Client: What surface does this antibody Fv cover on its target, the Tetracyclin repressor SlmA-like C-terminal domain-containing protein?

Target: MTTAAAELETEVRRLRIRIISLTTAQLDEAAPPAASRRAAIREALTEFSQVGSEARPVPELADQNLADQVVVLLEHGLRSARTLPEPDRENRIDTLTEAAVRLRRTLA

Starting binder: VH: QITLKESGPTLVKPTQTLTLTCTVSGFSLDDDEVHWIRQPPGKALEWLGVIDHDGDKVYNAAFMSRLTITKDNSKNQVVLTMNNMDPVDTATYYCARIRGGGSVFDYWGQGTLVTVSS VL: DIQMTQSPSSLSASVGDRVTITCKASQDISDLLAWYQQKPGKAPKLLIYDASNRFTGVPDRFSGSGYGTDFTFTISSLQPEDIATYFCQQYVDEPYTFGQGTKLEIK

Structure prediction before any mutation:
């Protein structure tokens, strides 16, 4: 596992734990610039898909699925990046990692 | 070989500003993060903050009103500035690296003891 | 902030003994926990990361386990050079927080 891949995998684990720990009330709370934490997560799912899944539509599922959706899209993005030559592989992984970190800090 | 070294004053008077410089070697500040951590005598380590490889900063809320971290990648330096020092800020100050893509502090400086006293 | 609570605060053992130190997090941190060794007057050294992975060059007698909130660090056969303070650190969320440490001494 490359250094860039290891960082993304750590951020996936961080995001999963953060999202699982949020109550419905906490998901409804404002998370500027997003209207709510829930909105921030859904916007990030779209971004993860744009970067790592060719912008395939992300289904709007119930709140209990949000953490799993984040994990699935980020892990798929990582697998997809492994098919790319350098530097495109590392750039894709770094872009996903930056988006994941941005979401995690928004949810704080 | 990877090294980090803290330098700066070892004695500071209350209310003064502390400035510490971490000089790094063996890795690039474009690729890896340097964090500041302190250890008051006989107490647990306290994380102060980070400047990441993109230059973005995250500070511990307990210190953020008086804390600034900057870096100069071309000089291999990360600088900690802490205003309004108090005797309770007496501690050994460390800089430490998280490797890009890493999650833990794999290399630490030797630390520098800063005493805040009249 | 995530509180990290270690047990025991100090420990005295004989060479060859099995030593166990525990760390409890105030909330679920998955396996995002590290263990460090700090000898007097020295900077900490990383021993274990991701709860159970030995860092490069760390002897096999050091191990870790746990997931969620309860973590264990073990020295399987204590050596004289293992005199140090050991502490855990969570890295799931900023501010990263550390246990208060366990001082390990030889009887």
């Amino acid at each position: 596992m490359t250094t860039a891949a290891a960082e993304l995998e750590t951020e996936v684990r961080r995001l999963r734990i953060r999202i699982i720990s949020l109550t419905t009330a906490q998901l409804d709370e404002a998370a500027p610039p997003a209207a709510s934490r829930r909105a921030a997560i859904r916007e990030a799912l779209t971004e993860f898909s744009q970067v790592g899944s060719e912008a395939r539509p992300v289904p709007e599922l119930a709140d209990q699925n949000l953490a799993d959706q984040v994990v699935v899209l980020l892990e798929h993005g990582l697998r997809s990046a492994r098919t790319l030559p350098e530097p495109d592989r590392e750039n894709r992984i770094d872009t996903l990692t930056e988006a994941a970190v941005r979401l995690r800090r928004t949810l704080a | 070989q990877i090294t980090l070294k803290e330098s700066g004053p070892t004695l500071v008077k209350p209310t003064q500003t502390l400035t510490l410089t971490c000089t790094v070697s063996g890795f690039s500040l474009d690729d890896d993060e340097v964090h500041w951590i302190r250890q008051p005598p006989g107490k647990a380590l306290e994380w102060l903050g980070v400047i990441d490889h993109d230059g973005d900063k995250v500070y511990n809320a307990a210190f953020m009103s008086r804390l600034t971290i900057t870096k100069d990648n071309s000089k291999n330096q990360v600088v900690l500035t802490m205003n309004n020092m108090d005797p309770v800020d007496t501690a050994t100050y460390y800089c430490a690296r998280i490797r890009g893509g890493g999650s833990v502090f794999d290399y630490w400086g030797q630390g520098t003891l800063v005493t805040v006293s009249s | 902030d995530i509180q990290m609570t270690q047990s025991p605060s100090s420990l005295s053992a004989s060479v060859g003994d099995r030593v166990t130190i525990t760390c409890k997090a105030s909330q679920d941190i998955s396996d995002l926990l590290a263990w460090y060794q700090q000898k007097p007057g020295k900077a900490p050294k990383l021993l274990i990361y991701d709860a159970s992975n030995r860092f490069t060059g760390v002897p096999d007698r050091f191990s870790g386990s746990g997931y969620g909130t309860d973590f264990t660090f073990t020295i399987s056969s204590l050596q004289p050079e293992d005199i140090a303070t050991y502490f855990c650190q969570q890295y799931v969320d900023e501010p990263y927080t550390f246990g208060q440490g366990t001082k390990l001494e030889i009887k």

Consultant: A mostly helical, arginine-rich face formed by both ends of the target sequence. All structures and outcomes here are computed, with no binder made or measured. H: and L: mark the binder's heavy and light chains, target residues have no prefix, and numbering is sequential along each chain.

Client: What about H:glycine 102 to histidine, L:aspartate 50 to serine and L:glutamate 94 to methionine? The glycine grazes Glu7, the aspartate forms a salt bridge with Arg13, and the glutamate bridges Arg104 and Arg105.

Consultant: Predicted affinity falls sharply, and no reliable pose emerges. Removing salt bridges may contribute, but the mutations cannot be judged separately.

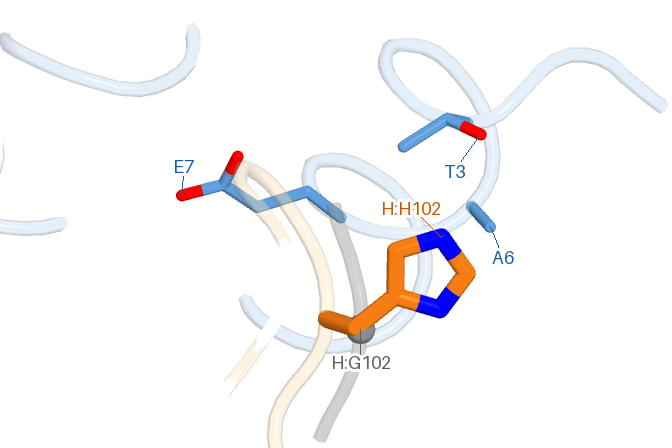
H:glycine 102 to histidine, overlaid on the earlier pose near Thr3, Ala6 and Glu7, with old in gray, new in orange and target in blue. The close-ups each come from a single predicted structure, whose polar contacts are dashed; the text follows the consensus of the predictions, so the two can differ.

Client: And L:glutamate 94 to aspartate, shortening the partner of Arg104 and Arg105?

Consultant: The modelled interaction gets weaker. Aspartate loses both bridges and only brushes Ala108, suggesting that the charge needs glutamate's reach.

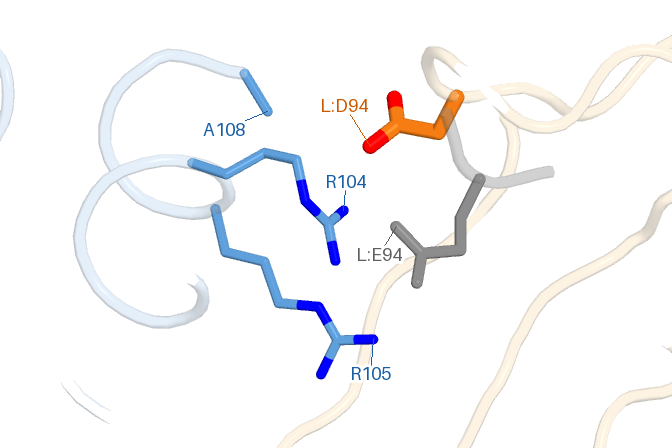
L:glutamate 94 to aspartate, with Arg104, Arg105 and Ala108.

Client: Take H:serine 103 to tyrosine, L:leucine 32 to glutamate and L:tyrosine 96 to aspartate. The serine skims Thr10 and Arg14, the leucine rests against Arg13 and Arg14, and L:Tyr96 hydrogen-bonds to Arg14.

Consultant: This mutant is expected to be a much weaker binder. It has no dependable pose, so disrupted packing around Arg14 is only a guess.

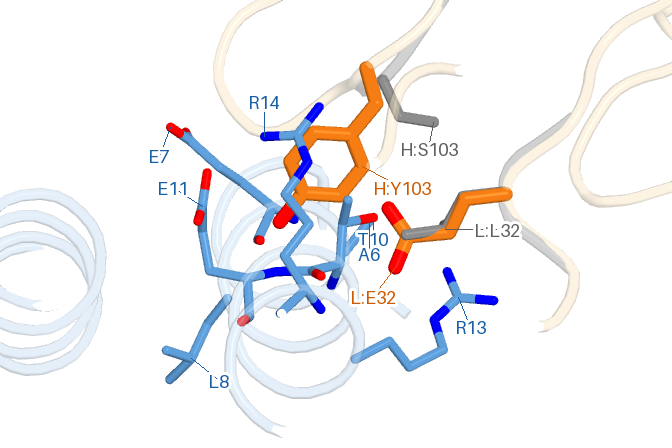
L:leucine 32 to glutamate and H:serine 103 to tyrosine, overlaid on the earlier pose near Thr10, Arg13 and Arg14.

Client: What does L:leucine 32 to phenylalanine do, against Arg13 and Arg14?

Consultant: It is expected to reduce affinity. The ring adds Thr10 and Ile17, but L:Glu94 loses its Arg104 bridge, which may outweigh the gain.

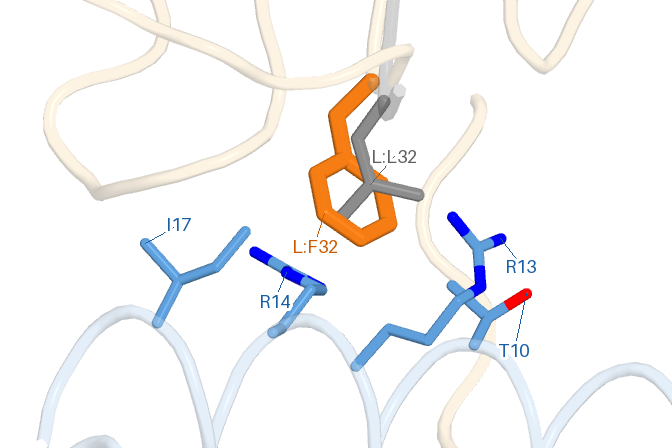
L:leucine 32 to phenylalanine, with Thr10, Arg13, Arg14 and Ile17.

Client: And L:serine 30 to aspartate, where serine lies against Ile17?

Consultant: Predicted affinity falls steeply, leaving no trustworthy pose. Perhaps a short, charged side chain sits poorly beside hydrophobic isoleucine.

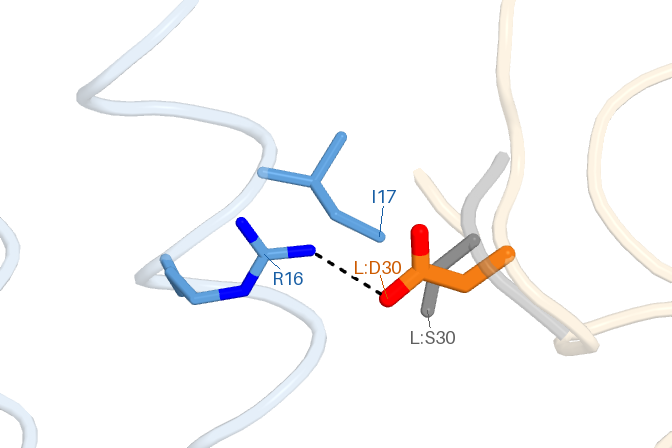
L:serine 30 to aspartate, with Arg16 and Ile17.

Client: How about H:aspartate 56 to tyrosine? The aspartate has no consistent target contact.

Consultant: Predicted affinity rises, making this the running best. Tyrosine lies against Arg105, plausibly because aromatic rings suit arginine's flat, charged end. The binder also shifts, which may contribute.

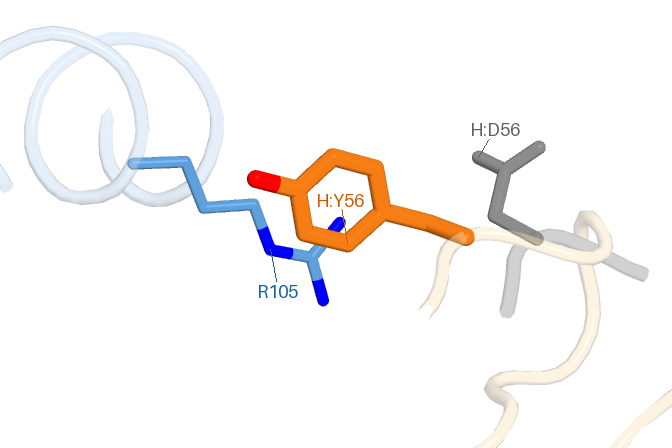
H:aspartate 56 to tyrosine, with Arg105.

Client: Consider H:serine 103 to isoleucine, L:serine 30 to glutamate and L:aspartate 31 to proline. H:Ser103 grazes Thr10 and Arg14, L:Ser30 grazes Arg13 and Ile17, and L:Asp31 bridges Arg13.

Consultant: Predicted affinity holds about level, so the running best stays. In a shifted pose, isoleucine meets Thr2, Glu7 and Thr10, and glutamate bridges Arg13 and Arg16. Losing the Arg13 bridges from L:Asp31 and L:Asp50 may cancel those gains.

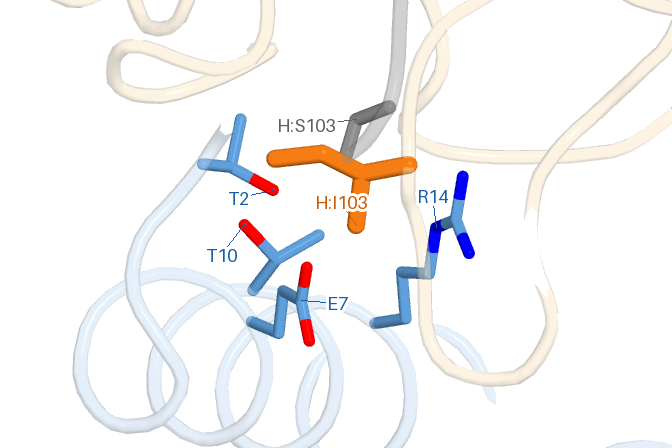
H:serine 103 to isoleucine, with Thr2, Glu7, Thr10 and Arg14.

Client: What of L:leucine 32 to phenylalanine here, where leucine touches Thr10 and Arg13?

Consultant: The modelled interaction gets much weaker. The ring adds Arg14 and Ile17, but the binder moves, parting L:Asp50 from Arg13 and L:Val92 from Arg14. Fitting the ring apparently costs contacts elsewhere.

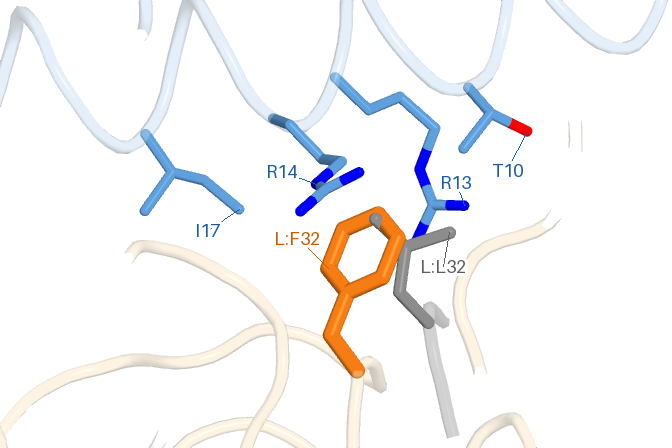
L:leucine 32 to phenylalanine, with Thr10, Arg13, Arg14 and Ile17.

Client: And H:aspartate 54 to glycine, H:glycine 100 to arginine and L:aspartate 93 to phenylalanine? Only L:Asp93 has a consistent contact, a salt bridge with Arg18.

Consultant: This mutant is expected to be a stronger binder and becomes the running best. The pose changes, H:Arg100 bridges Glu98, and L:Phe93 covers Ile17 and Arg18, while H:Gly54 makes no lasting contact. Either the charge pair or the nonpolar packing could help.

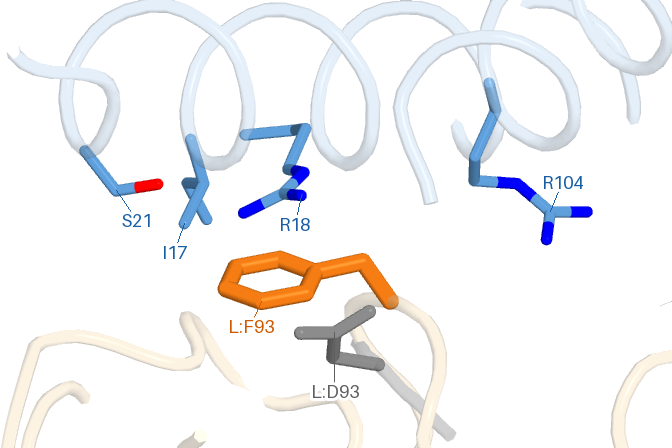
L:aspartate 93 to phenylalanine, with Ile17, Arg18, Ser21 and Arg104.

Client: Take H:glutamate 33 to arginine, H:valine 58 to aspartate and L:glutamate 94 to tyrosine. H:Glu33 bridges Arg105, the valine leans on it, and L:Glu94 bridges it and Arg104.

Consultant: Predicted affinity falls a long way. In an altered pose, H:Arg33 pairs with Glu7 and H:Asp58 with Arg105, but tyrosine finds no stable partner. The new bridges seemingly cannot replace the old.

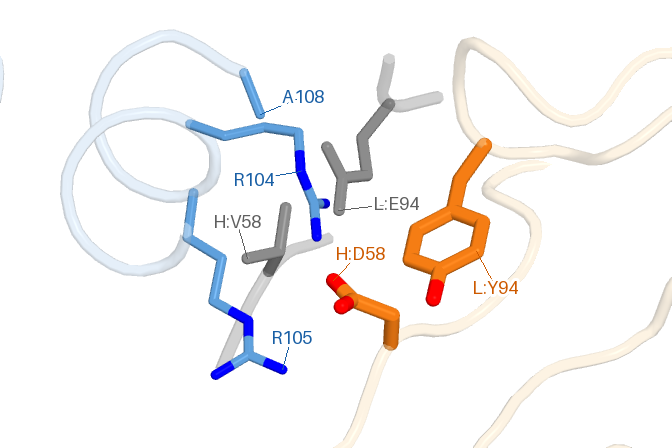
L:glutamate 94 to tyrosine and H:valine 58 to aspartate, with Arg104, Arg105 and Ala108.

Client: What about L:glutamate 94 to tyrosine alone, at Arg104 and Arg105?

Consultant: That is expected to reduce affinity greatly. Tyrosine again fails to engage the target, which points to the importance of glutamate's two bridges.

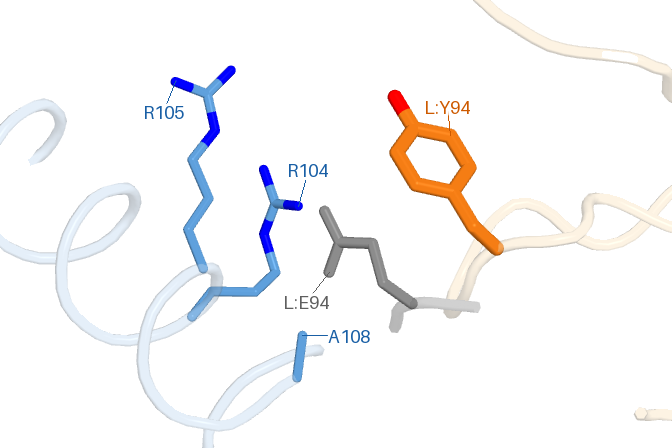
L:glutamate 94 to tyrosine, with Arg104, Arg105 and Ala108.

Client: And H:tyrosine 56 to glycine, removing the ring against Arg105?

Consultant: The modelled interaction is essentially unchanged, and tyrosine is kept. Glycine makes no lasting contact, so the ring seems dispensable in this background.

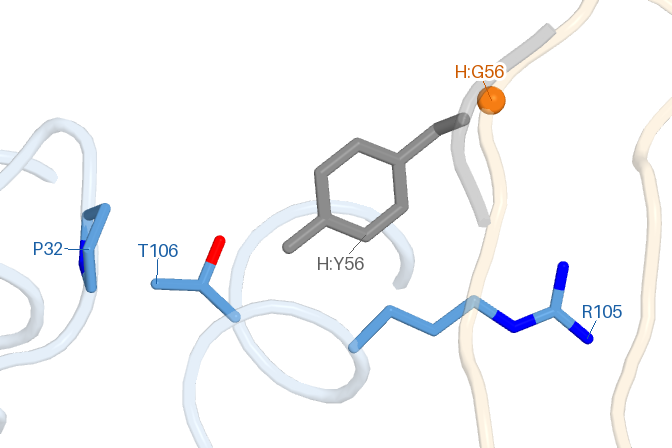
H:tyrosine 56 to glycine, with Pro32, Arg105 and Thr106.

Client: Consider H:valine 58 to phenylalanine, L:tyrosine 91 to asparagine and L:phenylalanine 93 to leucine. The valine touches Arg105, the tyrosine's backbone hydrogen-bonds to Arg14, and L:Phe93 covers Ile17 and Arg18.

Consultant: This is expected to be a weaker binder. H:Phe58 adds Ala108 and the backbone bond survives, but leucine leaves Ile17, touching Arg18, Arg104 and Ala108. That departure may matter, though no mutation is isolated.

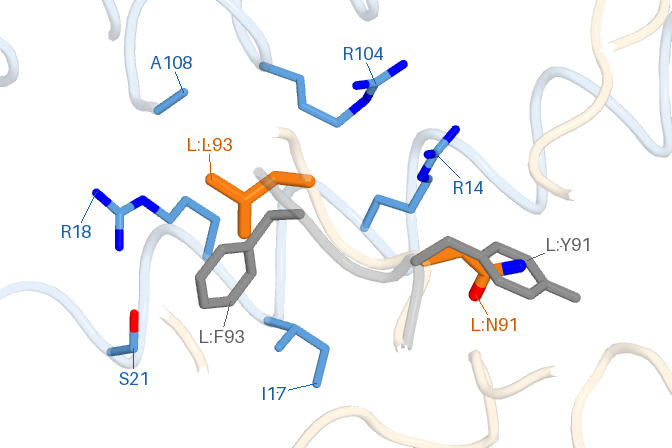
L:phenylalanine 93 to leucine and L:tyrosine 91 to asparagine, with Arg14, Ile17, Arg18 and Arg104.

Client: What of L:glutamine 27 to serine, L:leucine 32 to isoleucine and L:glutamate 94 to aspartate? The glutamine skims Ile17 and Ser21, the leucine touches Arg14, and the glutamate bridges Arg104 and Arg105.

Consultant: Predicted affinity falls. Serine has no stable contact, isoleucine adds Arg13, and aspartate trades both bridges for Ala108. The shortened acid is the likely cause, given its earlier effect alone.

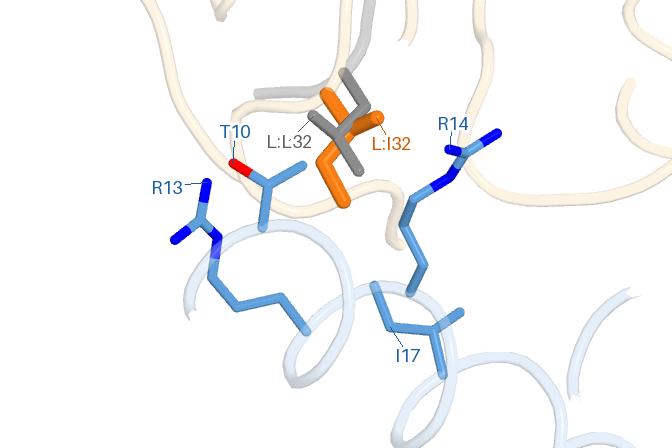
L:leucine 32 to isoleucine, with Thr10, Arg13, Arg14 and Ile17.

Client: And L:phenylalanine 93 to aspartate, replacing the ring on Ile17 and Arg18 with the original residue?

Consultant: The modelled interaction gets far weaker. Aspartate merely brushes Arg18, and L:Val92 loses its backbone hydrogen bond to Arg14. This single reversal suggests that the ring anchors the present pose.

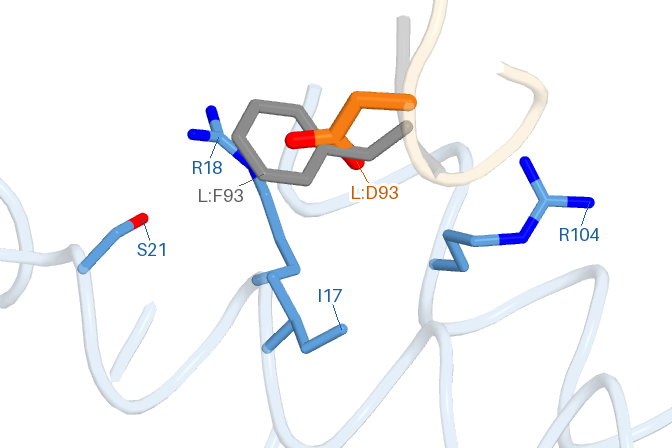
L:phenylalanine 93 to aspartate, with Ile17, Arg18, Ser21 and Arg104.

Client: How about H:isoleucine 98 to tyrosine? The isoleucine has no consistent target contact.

Consultant: Predicted affinity barely moves, and the running best stays. Tyrosine hydrogen-bonds to Arg14, but the binder shifts and H:Glu33 and H:Val58 release Arg105, so gains and losses probably balance.

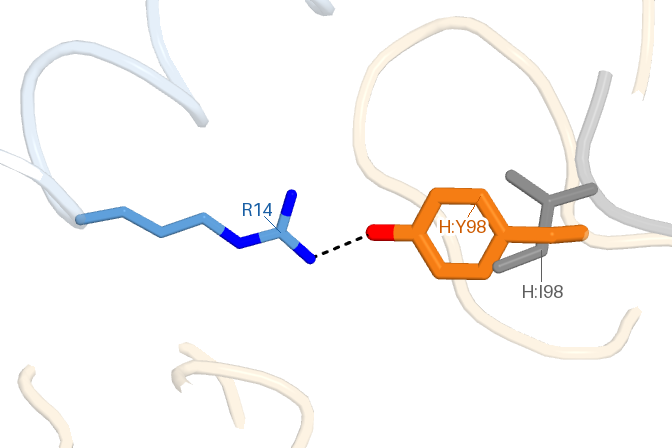
H:isoleucine 98 to tyrosine near Arg14, with the old binder overlaid on the new pose.

Client: What does L:leucine 32 to phenylalanine do in this background, where leucine rests on Arg14?

Consultant: It is expected to enhance affinity, and the mutant becomes the running best. The ring spans Thr10, Arg13 and Arg14, L:Phe93 gains Ser21, and H:Tyr56 leaves Arg105 to hydrogen-bond with Thr106. Unlike on both earlier occasions, no salt bridge is lost, which may explain the difference.

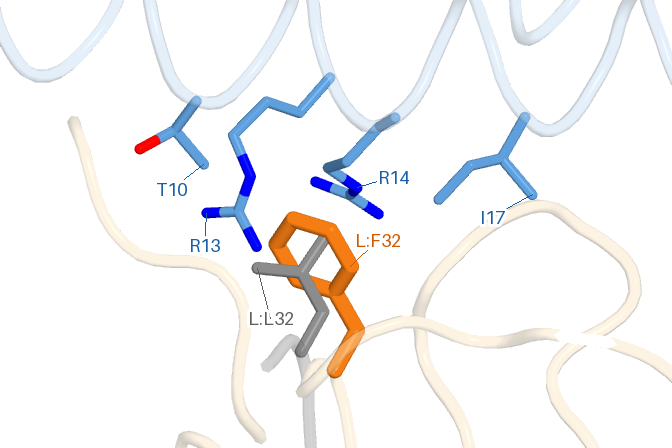
L:leucine 32 to phenylalanine, with Thr10, Arg13, Arg14 and Ile17.

Client: Which design is best overall?

Consultant: That one, carrying H:Gly54, H:Tyr56, H:Arg100, L:Phe32 and L:Phe93. It is expected to be a much stronger binder than the start, and its interface is confidently predicted.

Its sequence: VH: QITLKESGPTLVKPTQTLTLTCTVSGFSLDDDEVHWIRQPPGKALEWLGVIDHGGYKVYNAAFMSRLTITKDNSKNQVVLTMNNMDPVDTATYYCARIRRGGSVFDYWGQGTLVTVSS VL: DIQMTQSPSSLSASVGDRVTITCKASQDISDFLAWYQQKPGKAPKLLIYDASNRFTGVPDRFSGSGYGTDFTFTISSLQPEDIATYFCQQYVFEPYTFGQGTKLEIK

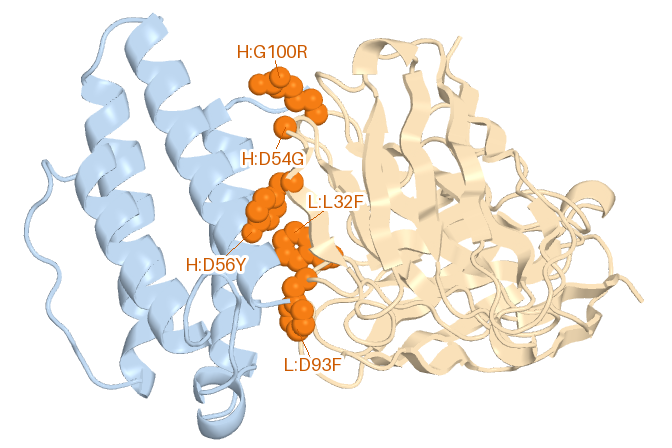
The final complex, with the target pale blue, the binder pale orange and side chains that differ from the start as orange spheres.

Client: So what does this target want from a binder?

Consultant: The predictions most clearly favor a long acid, L:Glu94, reaching Arg104 and Arg105, beside an aromatic ring, L:Phe93, over Ile17 and Arg18. They favor a second ring, L:Phe32, only where the surrounding salt bridges survive.

In the model, Arg14 takes hydrogen bonds from H:Ser103, L:Tyr96 and the backbones of L:Tyr91 and L:Val92. Arg13 pairs with polar L:Ser30 and acidic L:Asp31, and Arg105 with acidic H:Glu33 and nonpolar H:Val58.

The predictions argue against shortening or neutralizing L:Glu94, removing the L:Phe93 ring, or putting aspartate in place of L:Ser30. Even on this arginine-rich face, they favor acids that reach a partner and nonpolar cover for Ile17 over simply adding negative charge.